Mutating a nanobody against ribosomal protein eL30

The target is large ribosomal subunit protein eL30: MVAAKKTKKSLESINSRLQLVMKSGKYVLGYKQTLKMIRQGKAKLVILANNCPALRKSEIEYYAMLAKTGVHHYSGNNIELGTACGKYYRVCTLAIIDPGDSDIIRSMPEQTGEK

The starting nanobody, numbered sequentially along its chain, is: QVQLVESGGGLVQAGGSLRLSCAVSGRTFSKYFLGWFRQAPGKEREFVAGILGPGGTTYVADSAKGRFTISRDNAKNSVYLQMDSLKPEDTALYYCAAIELVPYGDTGFYTWEIYWGQGTQVTVSS

A model of the two together, with the target as the first chain:
């Protein structure tokens, strides 16, 4: 097989899972709050819009690696991510603290990487 | 396949200095997060210092802040850890690591792959 295995289900699924976090879980939005939660070890997953500035993205990814926080690159820009969060403003980055009823954390790959 | 070879370890008196080197070969050097970790007997491996990409942003663990400096030489594909004001508690096997953020299929999620060197021993006597 084959080219990338991206499916329509994976995109729709992330939006639905995120909306359920917004209703039933705990989260923070925005670069400063996201980085704070990662560094405190409270973030389980960080989501980055596809137009997140490269330096900001790299910094968040680095701290996520240290804290073993999951990383998701959202396929949409910060307008689309904001809409997915149910907000009237742009969201470039966000962190999920408690998924609530959402299975978004269970859908993450296991963190590995040692050889 | 990436390979990492550490050098520069040894025995040093407390208060002394030591410079560790890590040669990185195989894949393109510039795309990795590069760093140093250490493991003392009976303890888990812990982060010491890291350097991010060609831009050279550095990160140093609180236990080493102000004493250790990480740097890289892209022309030599090498990473360095300058260790000053060494203490007996710095005694450990020091590992160089290359870290790659890897997409997990087309799901949007990422994992980390970490490539380790074999380590170089640093022993700080009182």
């Amino acid at each position: 097989m084959v080219a990338a295995k991206k499916t329509k289900k994976s995109l729709e699924s992330i939006n639905s899972r995120l909306q359920l976090v917004m209703k039933s879980g705990k989260y923070v939005l925005g670069y400063k709050q996201t980085l704070k939660m990662i560094r405190q070890g409270k973030a389980k997953l960080v989501i980055l819009a596809n137009n997140c500035p490269a330096l900001r993205k790299s910094e968040i990814e680095y701290y996520a690696m240290l804290a073993k926080t999951g990383v998701h690159h959202y396929s949409g820009n910060n307008i689309e991510l904001g809409t997915a969060c149910g907000k009237y403003y742009r969201v470039c980055t966000l962190a999920i603290i408690d998924p609530g009823d959402s299975d978004i954390i269970r859908s993450m790959p296991e963190q590995t990487g040692e050889k | 396949q990436v390979q990492l070879v550490e050098s520069g370890g040894g025995l040093v008196q407390a208060g002394g200095s030591l410079r560790l080197s890590c040669a990185v070969s195989g894949r393109t050097f510039s795309k990795y997060f590069l760093g140093w970790f250490r493991q003392a007997p009976g303890k888990e491996r812990e982060f010491v210092a890291g350097i991010l990409g060609p831009g050279g942003t550095t990160y140093v663990a609180d236990s080493a802040k102000g004493r250790f400096t990480i740097s890289r030489d892209n022309a030599k594909n090498s990473v360095y850890l300058q260790m000053d004001s060494l203490k007996p508690e710095d005694t450990a096997l020091y590992y160089c690591a290359a870290i790659e953020l890897v997409p997990y299929g087309d799901t949007g999620f990422y994992t980390w792959e970490i490539y380790w060197g074999q380590g170089t021993q640093v022993t700080v006597s009182s």

All structures and effects on binding described here are computed rather than measured, and may be mistaken.

Design 1. With the starting nanobody as the template, Leu52→Gly/Phe109→Leu is predicted to destabilize the complex greatly. In the template, Leu52 of CDR2 rests against target Ser58, while Phe109 of CDR3 nestles among target Leu45, His72, Met108 and Pro109. The mutant cannot be placed reliably on the target, so its contacts are unknown. Both mutations remove nonpolar surface from the interface, and either could account for the loss.

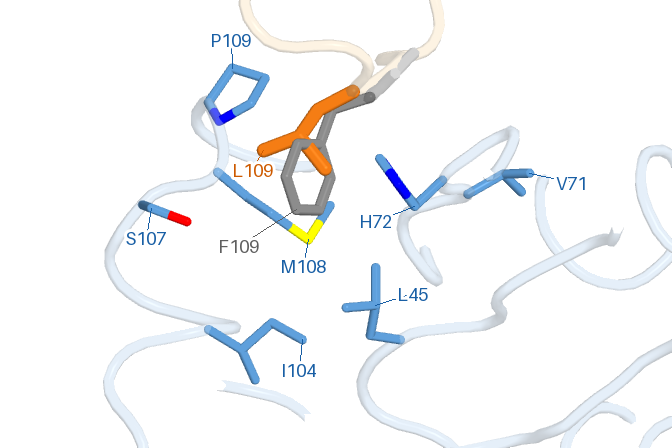
Phe109→Leu, with the old side chain in gray, the new one in orange, and target residues including Leu45, His72, Met108 and Pro109 in blue. These views use one predicted model apiece and draw its polar contacts as dashes; the discussion ignores those that don't recur across predictions.

Design 2. The pair Phe33→Ile/Gly50→Asp is predicted to be strongly destabilizing. Phe33 in CDR1 packs against target Tyr62, which Gly50 in CDR2 only grazes. No dependable model of the new complex emerges. Losing an aromatic partner for the tyrosine could be costly, as could burying a carboxylate beside it, but the two effects cannot be separated.

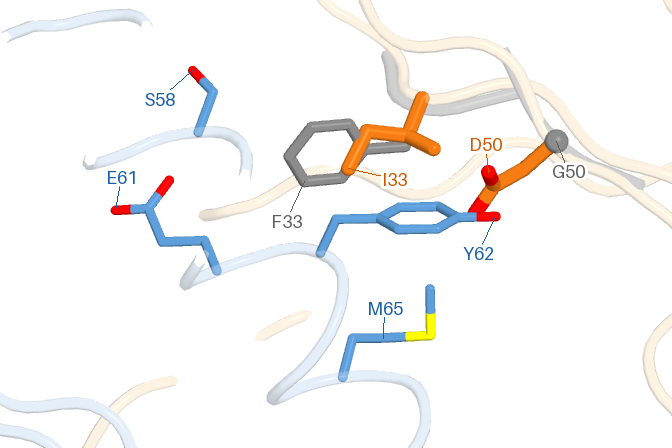
Phe33→Ile/Gly50→Asp beside target Ser58, Glu61, Tyr62 and Met65.

Design 3. Tyr115→Arg, at the end of CDR3, is predicted to destabilize the complex. The tyrosine makes only glancing contact with target Lys115, and the arginine's position is uncertain. Repulsion between two positive side chains is conceivable, although so slight a contact does not really explain the result.

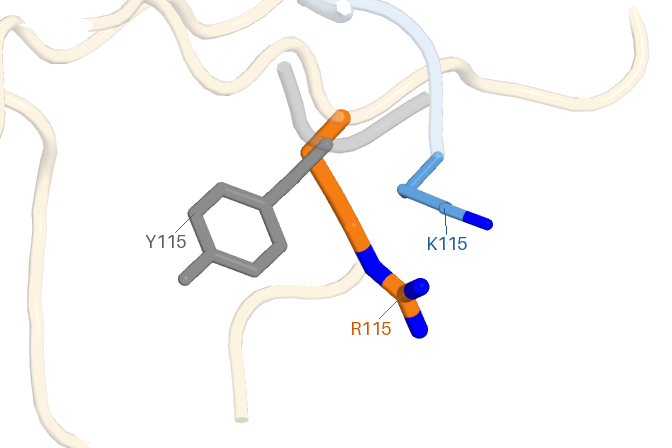
Tyr115→Arg in the binder, shown with target Lys115.

Design 4. For Gly108→Thr in CDR3, the prediction is a large destabilization. The glycine backbone forms hydrogen bonds with target His72 and the main chain of His73, whereas the mutant has no convincing binding geometry. Main-chain pairing with a target strand demands a close approach and particular backbone angles, which a branched side chain may obstruct.

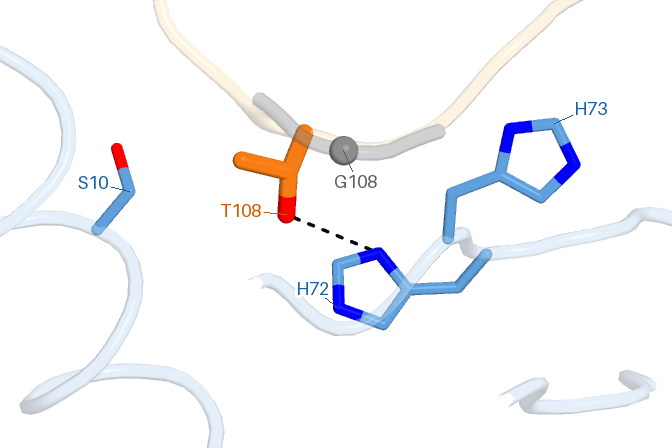
Gly108→Thr near target Ser10, His72 and His73.

Design 5. Combining Asp106→Asn/Phe109→Leu in CDR3 is predicted to destabilize the complex severely. In the template, Asp106 lies against target Lys6, and Phe109 occupies the largely nonpolar patch around target Leu45 and Met108. The new contacts cannot be established. Because design 1 shares Phe109→Leu, suspicion falls on the missing ring, though removing a negative charge beside a lysine might also contribute.

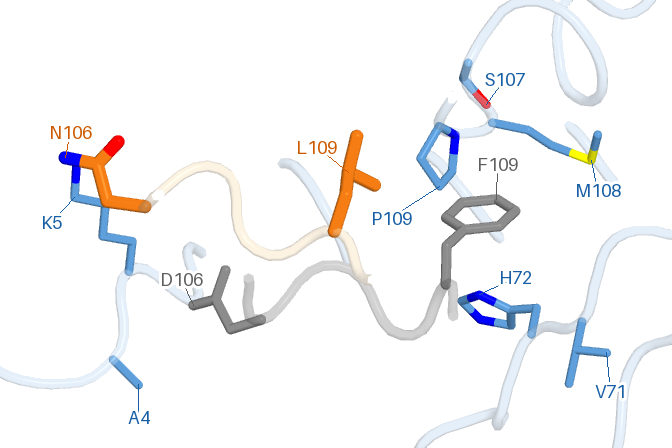
Asp106→Asn/Phe109→Leu with target residues including Lys5, His72, Met108 and Pro109.

Design 6. On its own, Gly50→Leu in CDR2 brings a large predicted loss of complex stability. Gly50 only brushes target Tyr62, so little direct contact is given up, yet the mutant finds no trustworthy placement. Leucine's length and shape may fit poorly into the space beside the tyrosine.

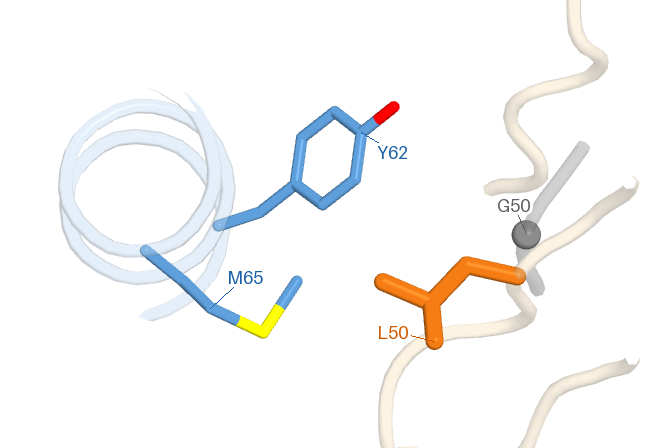
Gly50→Leu next to target Tyr62 and Met65.

Design 7. The CDR3 mutations Leu101→Tyr/Thr107→Ala are predicted to destabilize the complex. Leu101 leans on target Glu61, and Thr107 lightly touches target His72. A rigid phenol ring may be harder to accommodate against the target helix, or alanine may support the loop less well. Without a reliable mutant structure, both explanations remain tentative.

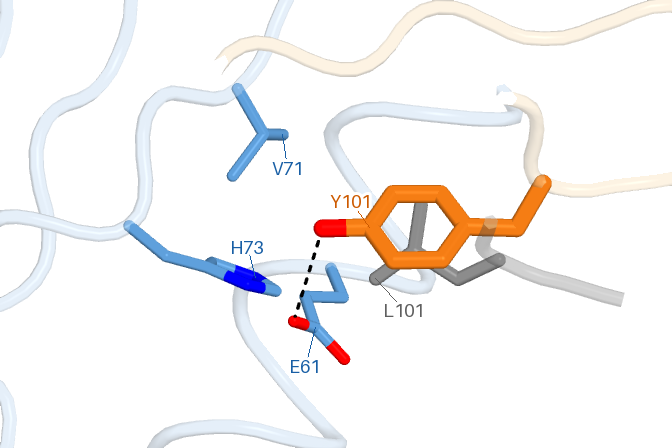
Leu101→Tyr with target Glu61, Val71 and His73.

Design 8. With Gly108→Ser in CDR3, the complex is predicted to be far less stable. The template's backbone hydrogen bonds to target His72 and His73 cannot be confirmed in the mutant, whose orientation is uncertain. Serine is small and unbranched, yet it fares much as threonine does. This suggests that the position needs glycine's conformational freedom or its lack of a side chain.

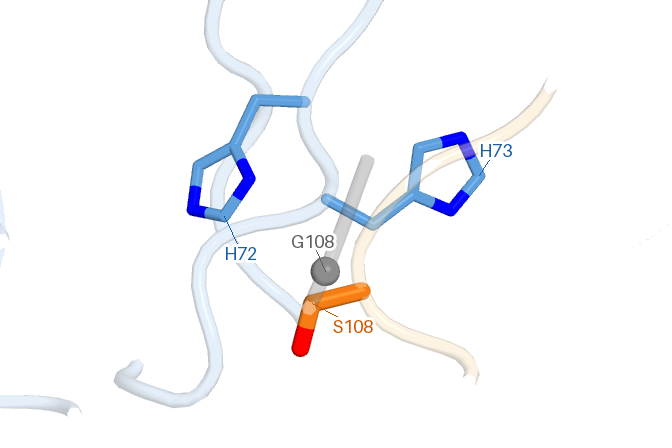
Gly108→Ser alongside target His72 and His73.

Design 9. Introducing Leu101→Arg/Tyr110→Arg into CDR3 is predicted to destabilize the complex greatly. Leu101 contacts target Glu61. Tyr110 pairs its backbone with that of target Val71, packs against and hydrogen-bonds to His73, and makes a further hydrogen bond to Gln111. Neither arginine can be located with confidence. Any attraction to Glu61 is apparently outweighed, perhaps by the cost of partly burying charged groups.

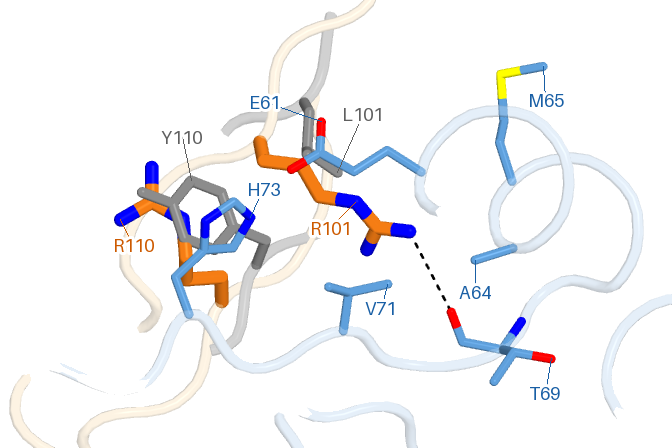
Leu101→Arg/Tyr110→Arg among target residues including Glu61, Met65, Val71 and His73.

Design 10. Asp106→Arg/Thr111→Pro, also in CDR3, is predicted to be destabilizing. The original residues touch target Lys6 and Pro109, respectively, and the arrangement of their replacements is unresolved. Arginine could repel the lysine, while proline removes a backbone NH and may distort the segment that meets the target strand.

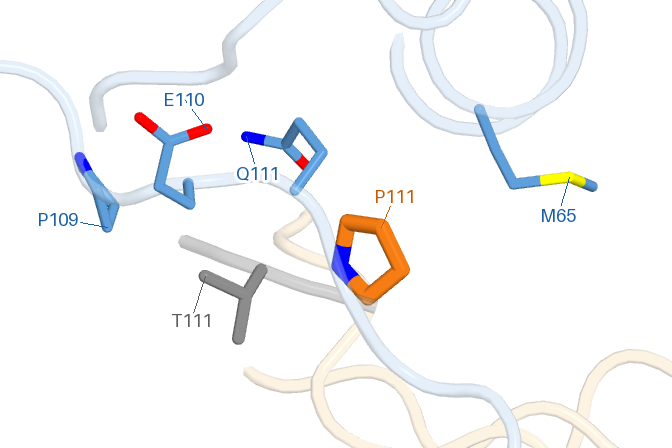
Thr111→Pro with target Met65, Pro109, Glu110 and Gln111.

Design 11. Pro54→Ile in CDR2 is predicted to stabilize the complex, and this design becomes the template. Proline has no consistent contact with the target, whereas isoleucine lightly touches target Ala54, Leu55 and Ser58. Elsewhere, binder Phe33 gains packing against target Glu61, and binder Tyr110 against target Val71. Binder Ile114 loses its backbone hydrogen bond to target Lys115, and framework Trp116 leaves target Glu114. The benefit may come from added nonpolar contact, or from freeing the loop of proline's constraint.

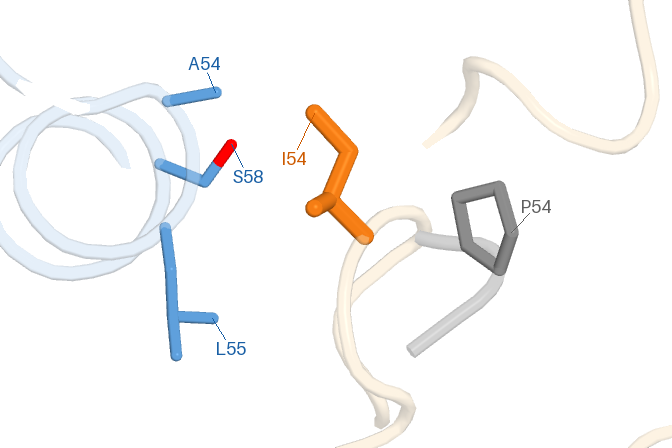
Pro54→Ile in the binder, beside target Ala54, Leu55 and Ser58.

Design 12. On the new template, Phe33→Met/Tyr110→Asp is predicted to destabilize the complex strongly. Phe33 of CDR1 now contacts target Ser58, Glu61 and Tyr62, while Tyr110 of CDR3 covers target Val71 and His73. The mutant yields no credible interface. Methionine lacks the flat face of a ring, and aspartate puts a charge where nonpolar packing was, so either may be responsible.

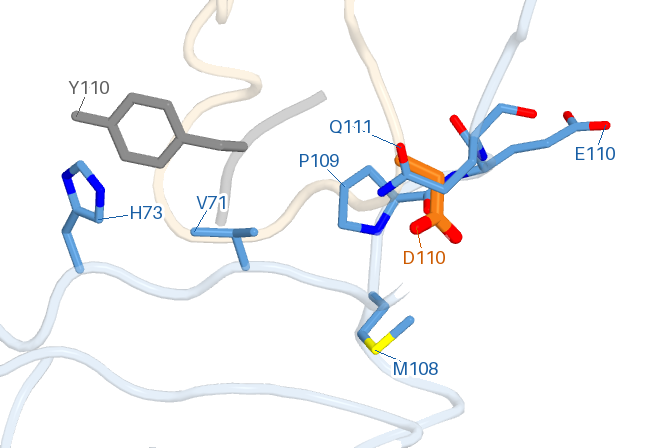
Tyr110→Asp near target residues including Val71, His73 and Gln111.

Design 13. The single CDR3 mutation Trp112→His causes a steep fall in the predicted stability of the complex. In the template, the indole spreads across target Met65, Lys68, Gln111 and Gly113. Where histidine would sit is unclear, but its smaller, more polar ring probably cannot cover the same surface.

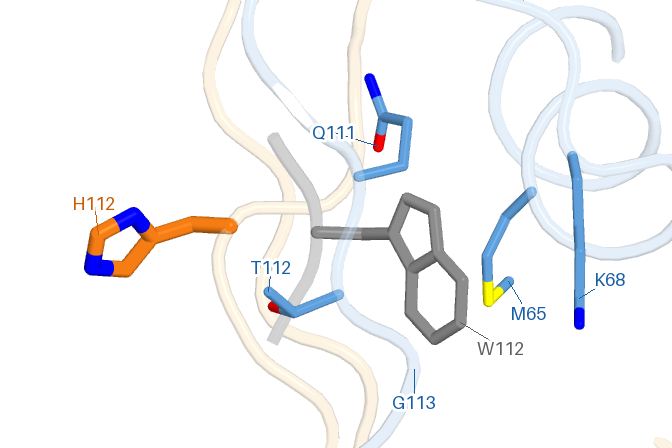
Trp112→His with target Met65, Lys68, Gln111, Thr112 and Gly113.

Design 14. Together, Phe33→Asn/Ile114→His are predicted to destabilize the complex severely. Phe33 of CDR1 lies against target Ser58, Glu61 and Tyr62, whereas Ile114 of CDR3 merely skims target Gly113 and Lys115. No new contacts can be assigned. Designs with isoleucine, methionine or asparagine at position 33 all fare badly, which points to a need for the ring, although each carries a second mutation.

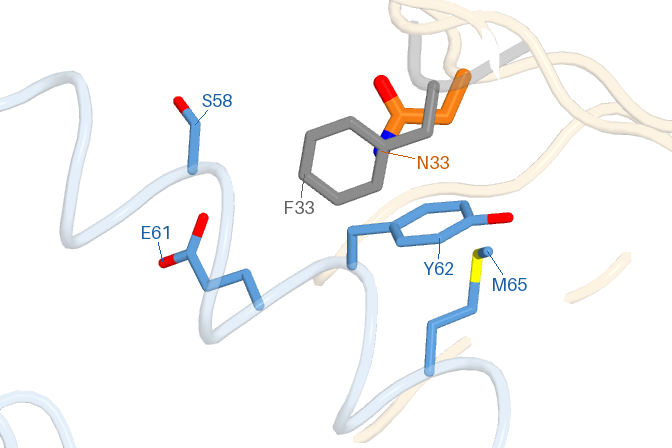
Phe33→Asn facing target Ser58, Glu61, Tyr62 and Met65.

Design 15. Gly50→Tyr/Leu101→Lys, in CDR2 and CDR3, is predicted to destabilize the complex. Where glycine hardly reaches target Tyr62, Tyr50 packs against both Tyr62 and Met65, and Lys101 replaces leucine's packing on target Glu61 with a salt bridge. The binder shifts, however. Its Phe109 gains contact with target Ile14, and its Trp112 with Glu61 and the backbone of Thr69, but its Phe33 parts from Glu61 and Tyr62, and its Leu52 from Ser58. The attractive new interactions seem not to repay the packing they displace.

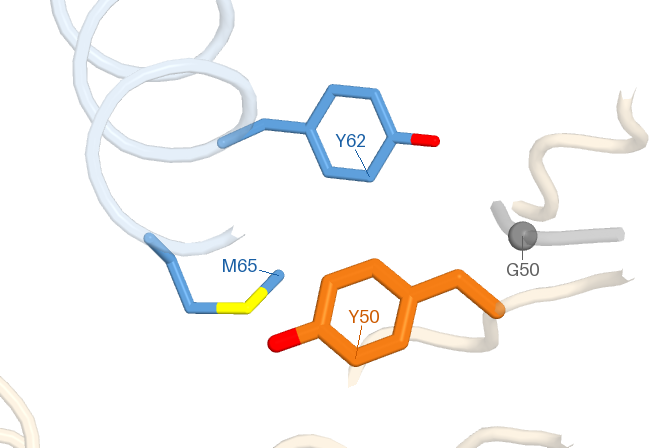
Gly50→Tyr beside target Tyr62 and Met65.

Design 16. The CDR3 pair Tyr110→Val/Ile114→Thr is predicted to stabilize the complex, and both mutations join Ile54 in the template. Val110 keeps the backbone hydrogen bond to target Val71 and the packing on Val71 and His73, while giving up the hydrogen bonds to His73 and Gln111. Position 114 trades faint contacts with target Gly113 and Lys115 for one with Glu114. Binder Phe33 exchanges target Glu61 for Met65, binder Tyr59 loses a hydrogen bond to target Glu59, and binder Glu113 separates from target Lys115. Valine's preference for an extended backbone may suit strand pairing, but neither mutation can be credited alone.

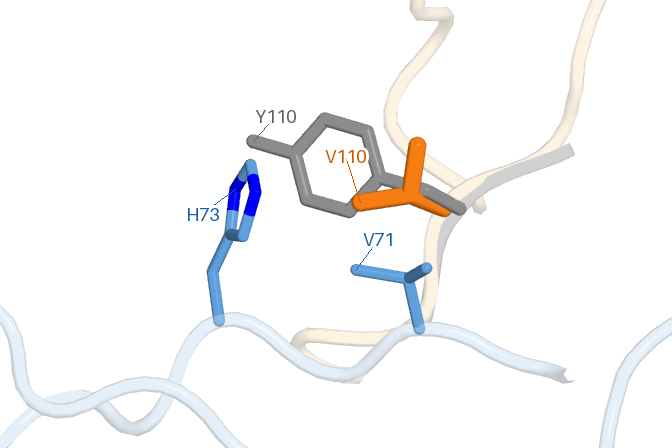
Tyr110→Val alongside target Val71 and His73.

Design 17. Asp106→Asn in CDR3 is predicted to leave the stability of the complex essentially unchanged, and the template keeps aspartate. Neither residue holds a persistent contact with the target in this background. The result strengthens the case that Phe109→Leu drives the loss in design 5, with the caution that Asp106 does touch target Lys6 in that earlier template.

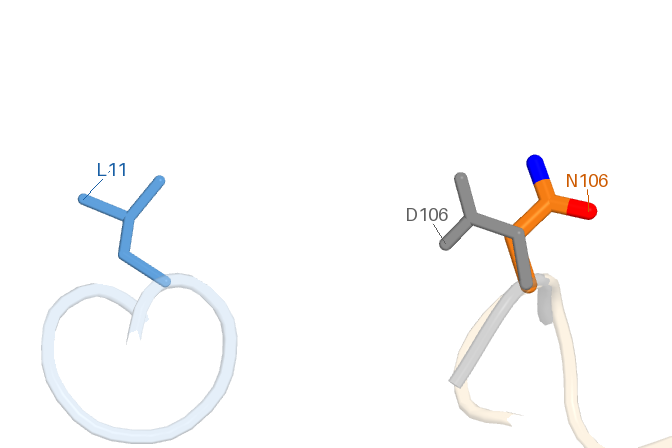
Asp106→Asn, shown with target Leu11.

Design 18. In CDR2, Gly50→Val/Gly53→Asn is predicted to stabilize the complex, and both mutations are kept. Neither glycine engages the target consistently, but Val50 packs against target Tyr62 and Asn53 hydrogen-bonds to target Ser58. Binder Leu52 gains packing on target Glu59, and binder Ile54 on Ser58. Binder Phe33 returns from target Met65 to Glu61, while framework Phe47 loses target Tyr62 and Leu66. Compact valine may fit where leucine and tyrosine do not, although the template has changed and Asn53 could supply the gain.

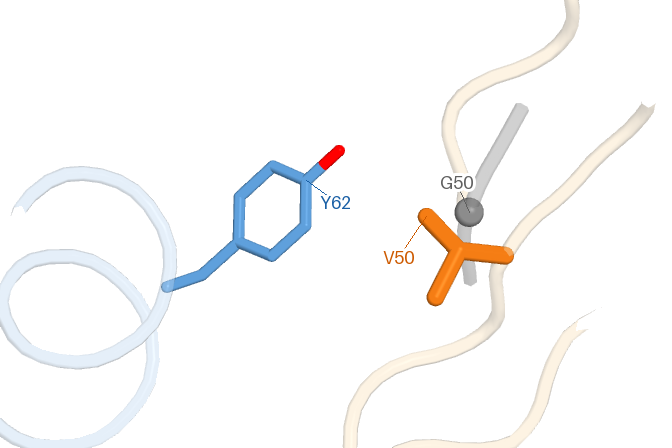
Gly50→Val next to target Tyr62.

The best design overall is design 18, which carries Gly50→Val/Gly53→Asn/Pro54→Ile/Tyr110→Val/Ile114→Thr. Its interface is modelled with confidence, and its complex is predicted to be far more stable than that of the starting nanobody.

Its sequence is: QVQLVESGGGLVQAGGSLRLSCAVSGRTFSKYFLGWFRQAPGKEREFVAVILNIGGTTYVADSAKGRFTISRDNAKNSVYLQMDSLKPEDTALYYCAAIELVPYGDTGFVTWETYWGQGTQVTVSS

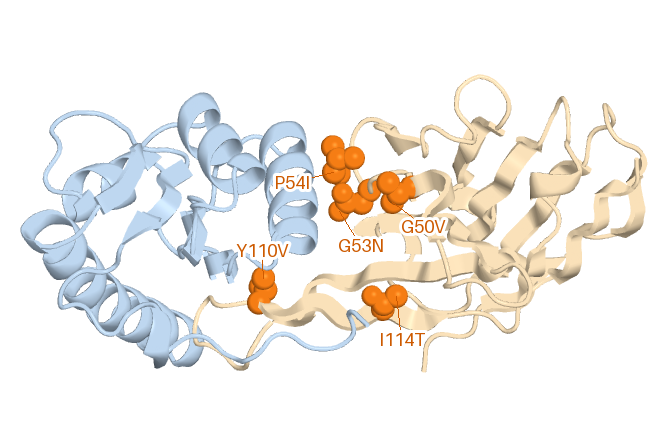
The whole final complex, with the target in pale blue, the binder in pale orange and the side chains that differ from the start as orange spheres.

The predictions favor a binder that engages both the target strand at Val71 to His73 and the helix around Tyr62. Along the strand, CDR3 makes backbone hydrogen bonds through position 108, where glycine is preferred, and position 110, where valine supplies enough packing. Large aromatic side chains appear to anchor this segment, with binder Phe109 among target Leu45, His72, Met108 and Pro109, and binder Trp112 over target Ala64 and Met65.

Along the helix, the favored contacts are mostly nonpolar. Binder Phe33, Val50, Leu52 and Tyr59 surround target Tyr62, while binder Ile99 and Leu101 meet target Met65 and Glu61. CDR2 extends this surface with Ile54 against target Ala54, Leu55 and Ser58, and with a neutral hydrogen bond from Asn53 to that serine.

The clearest changes to avoid in the binder are adding a side chain at 108, shrinking Trp112 to histidine, and introducing leucine at 50 or arginine at 115. Paired mutations also argue, less directly, against removing the rings at 33 and 109 or placing a charge at 50, 101 or 110. In these predictions, added contacts help when the established packing on the helix and the backbone pairing with the strand largely survive.